# A nanobody against a CdiI immunity protein

The target is a CdiI immunity protein domain from Gammaproteobacteria. Its binding site spans helices and loops that mix charged, aromatic and aliphatic side chains.

Target sequence: MNLKEHTERICSLLEHSSYEEEAESIQDMYYKVEHLETNHAERISALENLISRCHPRWLGDYYIAGLSYQEWTNLIASFKKKLLKEIKRSRN

Starting nanobody: QVQLVESGGGLVQAGGSLRLSCAASGFSEPIFIMAWYRQAPGKEREWVAAIFYSSSTTKYADSVKGRFTISRDNAKNTVYLQMNSLKPEDTAVYYCYVWTEDDYWGQGTQVTVSA

Modelled complex:
Amino acid sequence: MNLKEHTERICSLLEHSSYEEEAESIQDMYYKVEHLETNHAERISALENLISRCHPRWLGDYYIAGLSYQEWTNLIASFKKKLLKEIKRSRN
Amino acid sequence: QVQLVESGGGLVQAGGSLRLSCAASGFSEPIFIMAWYRQAPGKEREWVAAIFYSSSTTKYADSVKGRFTISRDNAKNTVYLQMNSLKPEDTAVYYCYVWTEDDYWGQGTQVTVSA
């Protein structure tokens, strides 16, 4: 699952669990990741914002209908891993 | 060497105010979150407030909403906790916390609120 697919999956799960505000915030940040040049300061800030949301006391605190806590935290950890890879590309 | 140095703790009467500071240094990794936790005697360490390093996004525990304000100064790599309308129940050791890819904790600063 690539970064775009991960983002869509997380946002869909949040929306279906009635956390539309969080999903919208994630979508707004990912729009910048998708549409700005790799080394653009706003793109890097958006990636940092998305990584920050992957903290257990942020995204990990949502209750996701249809997923166990372990399944949800595994999805977040995988998302964080891809975000970290993407931001390292931006700083090279 | 990573260092987190808390200051601003002390003894204050109920209804009073304190401002905690935490200066962060020696980080070679990007900082994502700065936060405050607290631990009262005989209790587990609990989250109090967090702020994103790269934006003004914040989150507070319900017990401190409206009374505490977290802020930061990225030029100084310093996070603050303004504590107003203090209650005896706020008595605890307050820990600075920084999240990169790893967790980093300060040594703690004592806050004591007398009735």

Both chains are numbered sequentially, without an antibody scheme. All structures and binding outcomes here are computed predictions, and none comes from an experiment. Each candidate is built from, and compared with, the best design so far.

## W to M at position 99

With W to M at position 99, the binder is predicted to bind far worse. In CDR3, W99 rests against target S52, H55 and K80, whereas the candidate has no reliable pose. The starting interface seems to depend on the broad indole ring, and W99 stays.

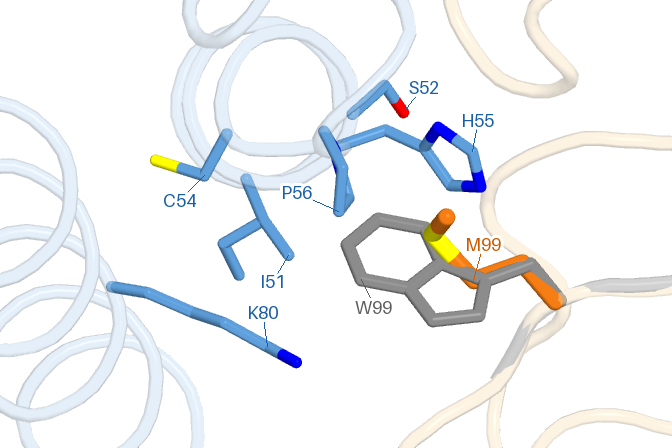
W to M at position 99, overlaid on the earlier pose near target S52, H55 and K80, with the old side chain gray, the new orange and the target blue. In every panel, a dashed line is a polar contact in that particular model; only those that persist from model to model count as bonds in the text.

## F to L at position 52, S to N at 54, T to E at 57

These CDR2 edits appear in the model to enhance binding. L52 keeps the packing against target S52, R53 and W58 but leaves N49. N54 trades contact with target E48 for a hydrogen bond to the S45 backbone. E57 forms a salt bridge with target R53 and a hydrogen bond to S25. The polar pairings plausibly help, though no edit is isolated. All three carry forward.

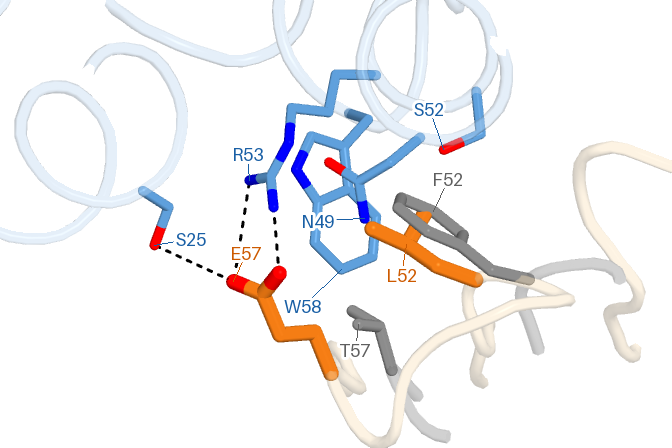
F to L at position 52 and T to E at 57, near target S25, R53 and W58.

## L to P at position 52, Y to F at 97, E to M at 101

Predicted affinity for this candidate is severely compromised, and no dependable pose emerges. Proline may distort CDR2, phenylalanine lacks the hydroxyl that bonds Y97 to target H55, and methionine removes a charge beside target L84. Their effects cannot be separated, and all are dropped.

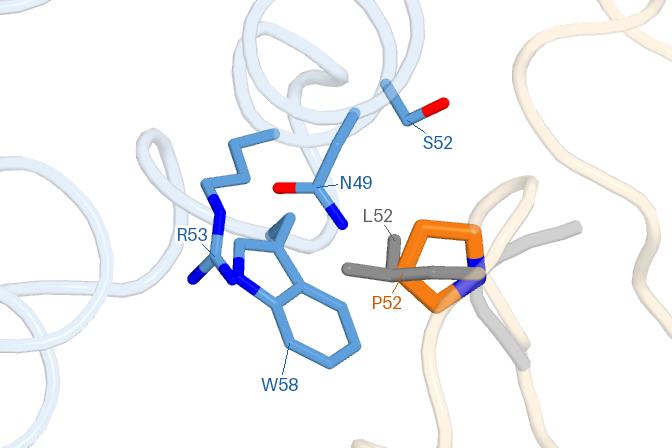
L to P at position 52, near target S52, R53 and W58.

## W to M at position 99, with the revised CDR2

The computed outcome of this edit is a greatly destabilized complex. W99 touches target S52, C54, H55 and K80, while M99 reaches only H55. Methionine apparently fills too little of the patch in this setting, so W99 remains.

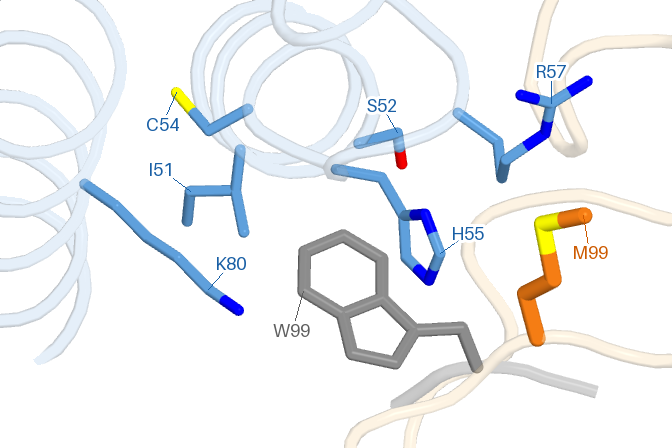
W to M at position 99, near target S52, C54, H55 and K80.

## N to G at position 54

If N to G is made at position 54, predicted binding is worse. Glycine has no side chain to replace the amide, and the hydrogen bond to the target S45 backbone disappears. That anchor seems useful, and N54 is retained.

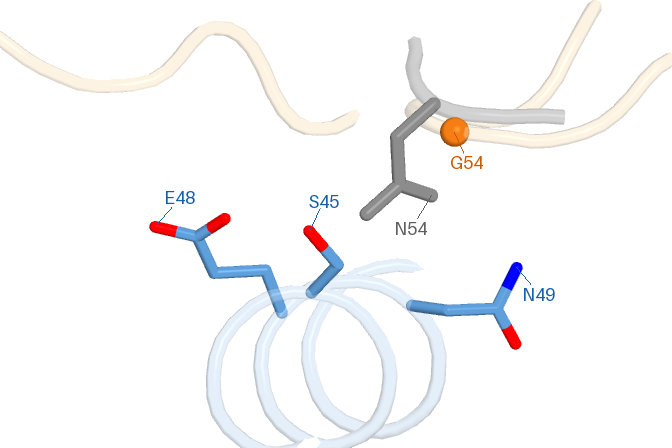
N to G at position 54, near target S45, E48 and N49.

## I to Y at position 33

Modeling this CDR1 edit suggests enhanced binding. I33 lies against target S52 and H55, while Y33 spans H55 and W58. An aromatic ring probably suits these two ring-bearing neighbors better. Y33 carries forward.

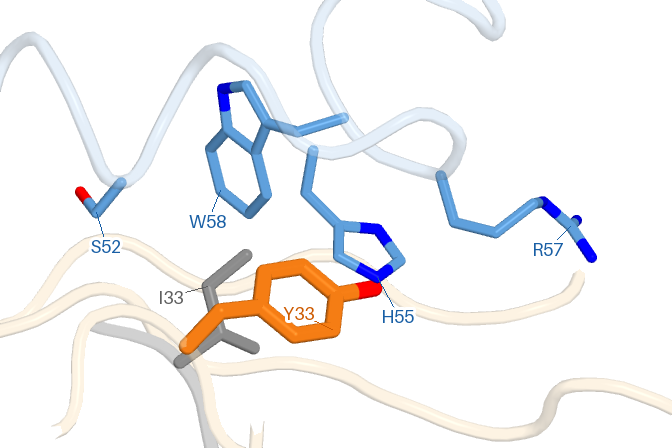
I to Y at position 33, near target S52, H55 and W58.

## A to F at position 50

Affinity with this CDR2 edit is predicted to fall sharply. A50 only grazes target W58, whereas F50 presses against R57 and W58. Despite gains elsewhere, binder Y33 loses target W58 and binder W99 loses target S52. The added ring likely crowds out better packing, so A50 stays.

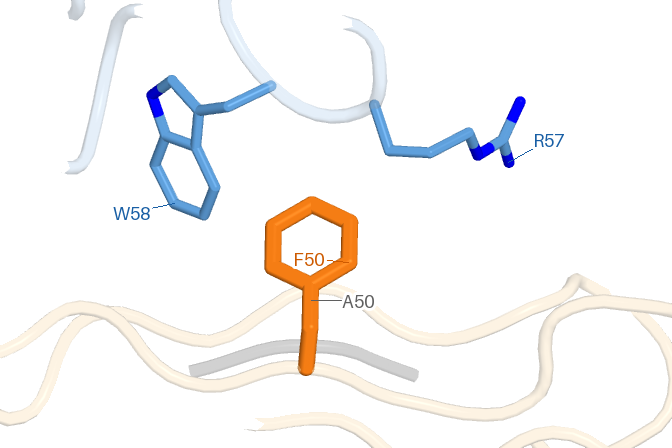
A to F at position 50, near target R57 and W58.

## T to E at position 58, Y to T at 97, W to P at 99

Together these edits strongly destabilize the modeled complex. Binder position 58 remains peripheral. T97 loses the hydrogen bond and packing with target H55, and P99 keeps only H55 from the tryptophan's patch. Stripping both rings from CDR3 is the likely cost, and none of the edits is kept.

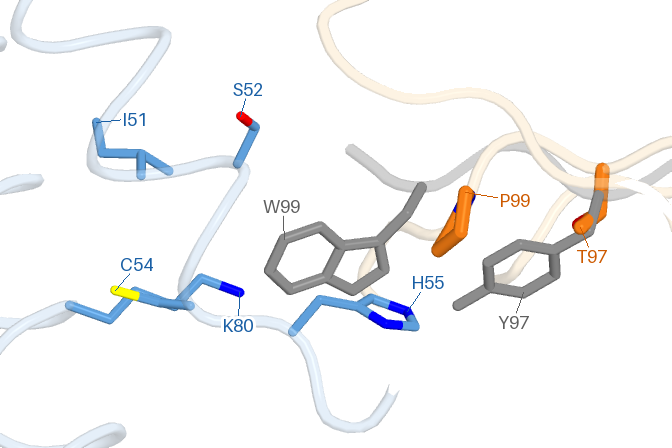
W to P at position 99 and Y to T at 97, near target S52, H55 and K80.

## E to Y at position 101

With this CDR3 edit, the binder is expected to bind about equally well. Either side chain leans on target L84, so the ring seems to add little. E101 remains.

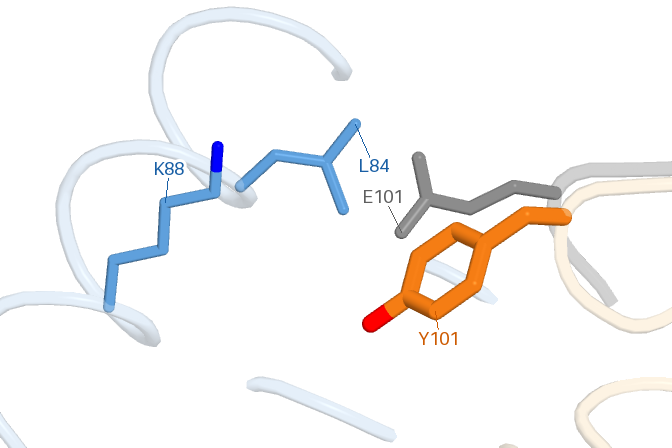
E to Y at position 101, near target L84 and K88.

## S to G at position 56

This CDR2 edit appears to improve modeled binding. Neither residue holds a lasting target contact. Elsewhere, binder N54 engages target N49 and the S45 backbone, and binder E101 gains a salt bridge with target K88. Glycine may let the loop settle more comfortably, an indirect effect. G56 carries forward.

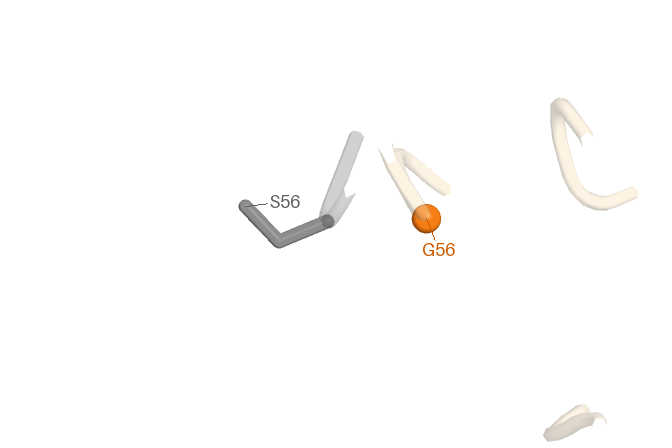
S to G at position 56, with no target residue close enough to draw.

## L to M at position 52, N to T at 54, Y to R at 97, E to Q at 101

Predicted affinity is heavily compromised, and the pose is uncertain. The edits disturb the packing on target W58, the hydrogen bonds to target S45, N49 and H55, and the pairing with target K88. No single cause can be assigned, and all are discarded.

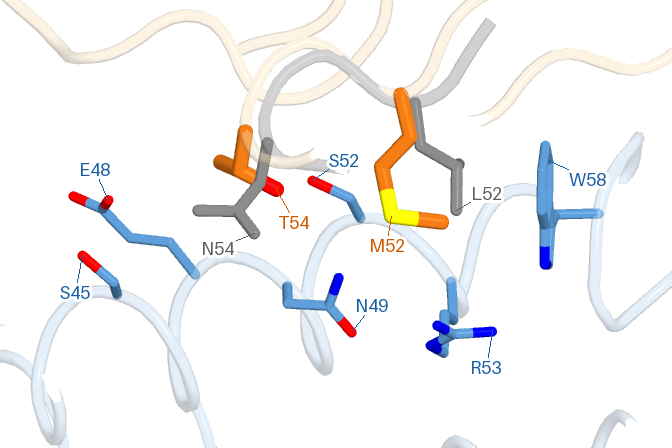
L to M at position 52 and N to T at 54, near target S45, N49 and W58.

## L to H at position 52, N to F at 54, W to T at 99

The predicted result is a much less stable complex, with no trustworthy pose. Histidine makes a packing position more polar, phenylalanine cannot reproduce the amide's hydrogen bonds, and threonine offers target H55 and K80 little surface. Any of these could contribute, and none is kept.

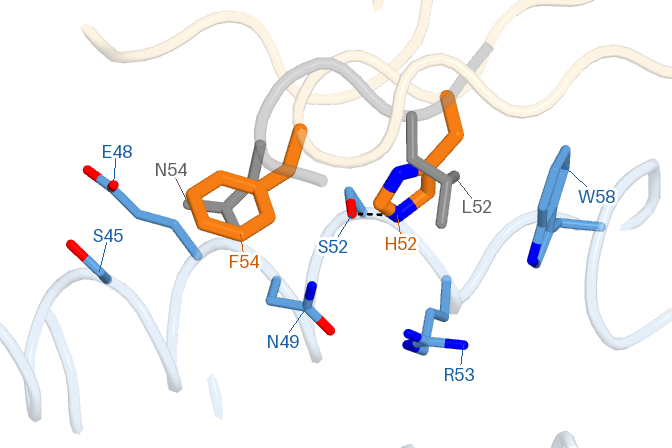
L to H at position 52 and N to F at 54, near target S45, N49 and W58.

## P to I at position 30, F to Y at 32, Y to V at 53, W to M at 99

If these edits are made, predicted binding is better. I30 packs against target E48 and R91, which proline only brushes. Y32 adds target L84 to its contacts with E48, I51 and S52, while position 53 stays clear of the target. M99 now reaches target S52, H55 and K80. Binder Y33 gains a hydrogen bond to target H55, and the binder T100 backbone gains one to target K80.

Methionine's fit therefore seems to depend on its neighbors, although it need not be the source of the gain. All four edits carry forward.

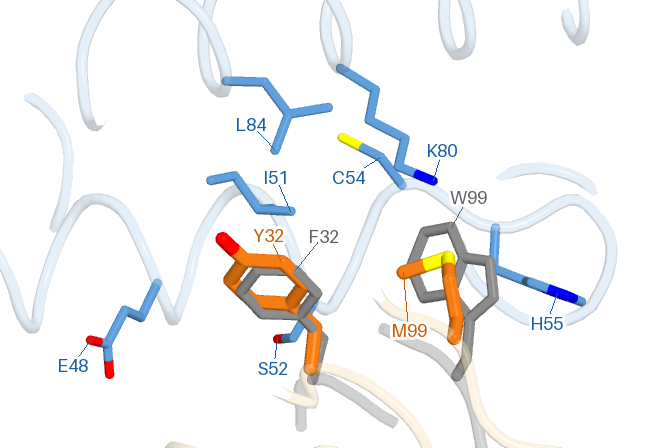
W to M at position 99 and F to Y at 32, near target I51, H55, K80 and L84.

## I to S at position 30, Y to L at 32, N to S at 54

In the model, this combination impairs binding. S30 hydrogen-bonds to target E48 but gives up R91, L32 misses target L84, and S54 keeps target N49 but loses S45. CDR3 also lets go of target K80. The smaller side chains seem to lack reach and are not adopted.

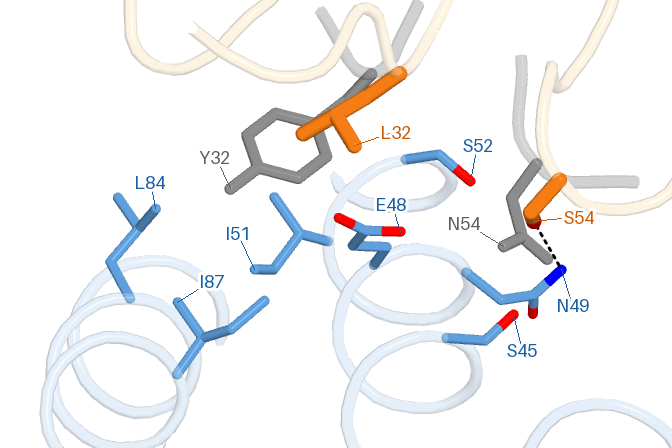
Y to L at position 32 and N to S at 54, near target S45, N49 and L84.

## S to L at position 28, Y to A at 32, Y to F at 33, Y to R at 97

Computed affinity drops steeply, and the pose shifts. L28 makes no steady contact, and A32 retains only target S52. F33 still packs but loses the hydrogen bonds to target H55 and the R57 backbone. Binder R97 leaves target H55 and brings positive charge near target R57. Lost contacts and repulsion probably combine, and the edits are dropped.

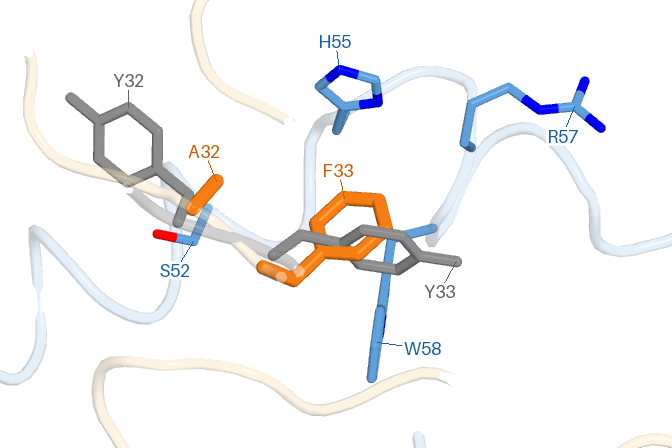
Y to F at position 33 and Y to A at 32, with the old binder overlaid on the new pose near target S52, H55 and W58.

## S to Y at position 55

This CDR2 edit is predicted to destabilize the complex. S55 skims target N49, while Y55 packs against M29, S45 and N49. However, binder N54 loses a hydrogen bond to target S45, and binder Y33 loses its bond to target H55. The extra surface apparently fails to repay these losses, so S55 stays.

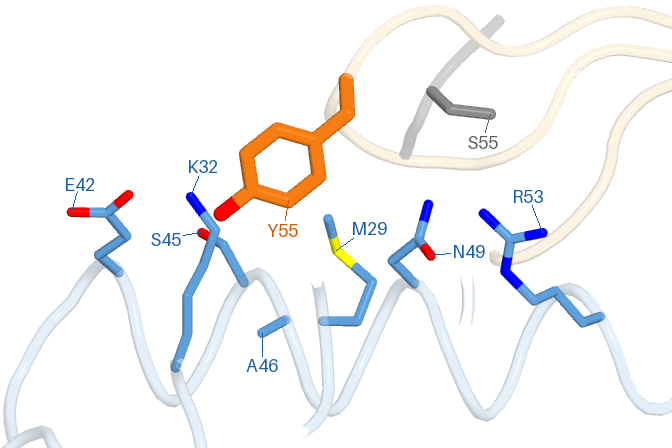
S to Y at position 55, near target M29, S45 and N49.

## L to I at position 52, S to N at 55, E to D at 57

With these edits, the binder is predicted to bind worse. I52 keeps leucine's partners, and N55 remains marginal. D57 still touches target W58 but loses the salt bridge with R53, plausibly because aspartate is one carbon shorter. The edits are not kept.

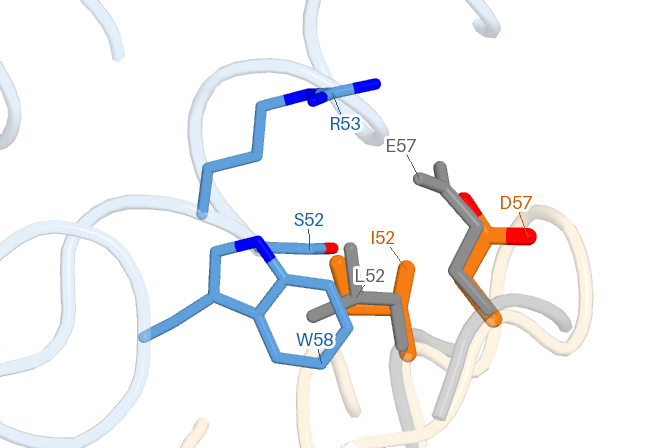
L to I at position 52 and E to D at 57, near target S52, R53 and W58.

## The resulting design

The best design overall is the candidate that introduces I30, Y32, V53 and M99, on top of L52, N54, E57, Y33 and G56. Its interface is confidently modeled, and it is predicted to bind far better than the start.

Final sequence: QVQLVESGGGLVQAGGSLRLSCAASGFSEIIYYMAWYRQAPGKEREWVAAILVNSGETKYADSVKGRFTISRDNAKNTVYLQMNSLKPEDTAVYYCYVMTEDDYWGQGTQVTVSA

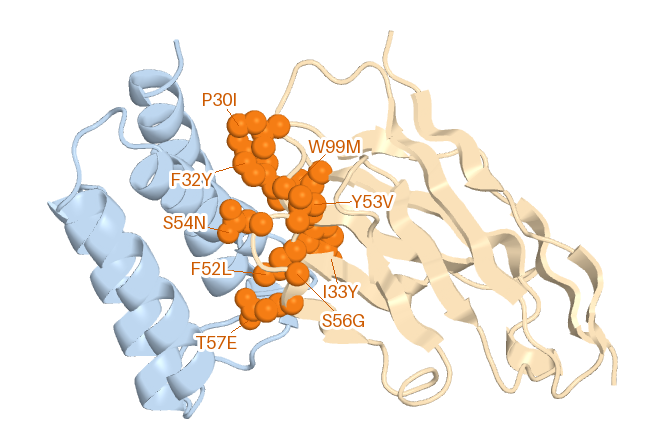
The final complex, with the target pale blue, the binder pale orange and side chains that differ from the start as orange spheres.

## What this target wants from a binder

The predictions favor tyrosines at binder positions 33 and 97, which both pack against and hydrogen-bond to target H55. Binder I30 and Y32 cover the helical surface around target E48, I51, L84 and R91, while binder L52 and framework W47 meet target W58 and R57, respectively. Position 99 needs hydrophobic reach from target S52 and H55 to K80, supplied by tryptophan or, with suitable neighbors, methionine.

Among polar contacts, the models prefer asparagine at binder position 54 for target S45 and N49, and glutamate at 57 for target R53. Glycine suits position 56, and 101 is more tolerant. The predictions discourage bulky rings at 50 and 55, glycine at 54 and, less certainly, positive charge at 97. Added contact appears to help only when the existing packing and hydrogen bonds largely survive.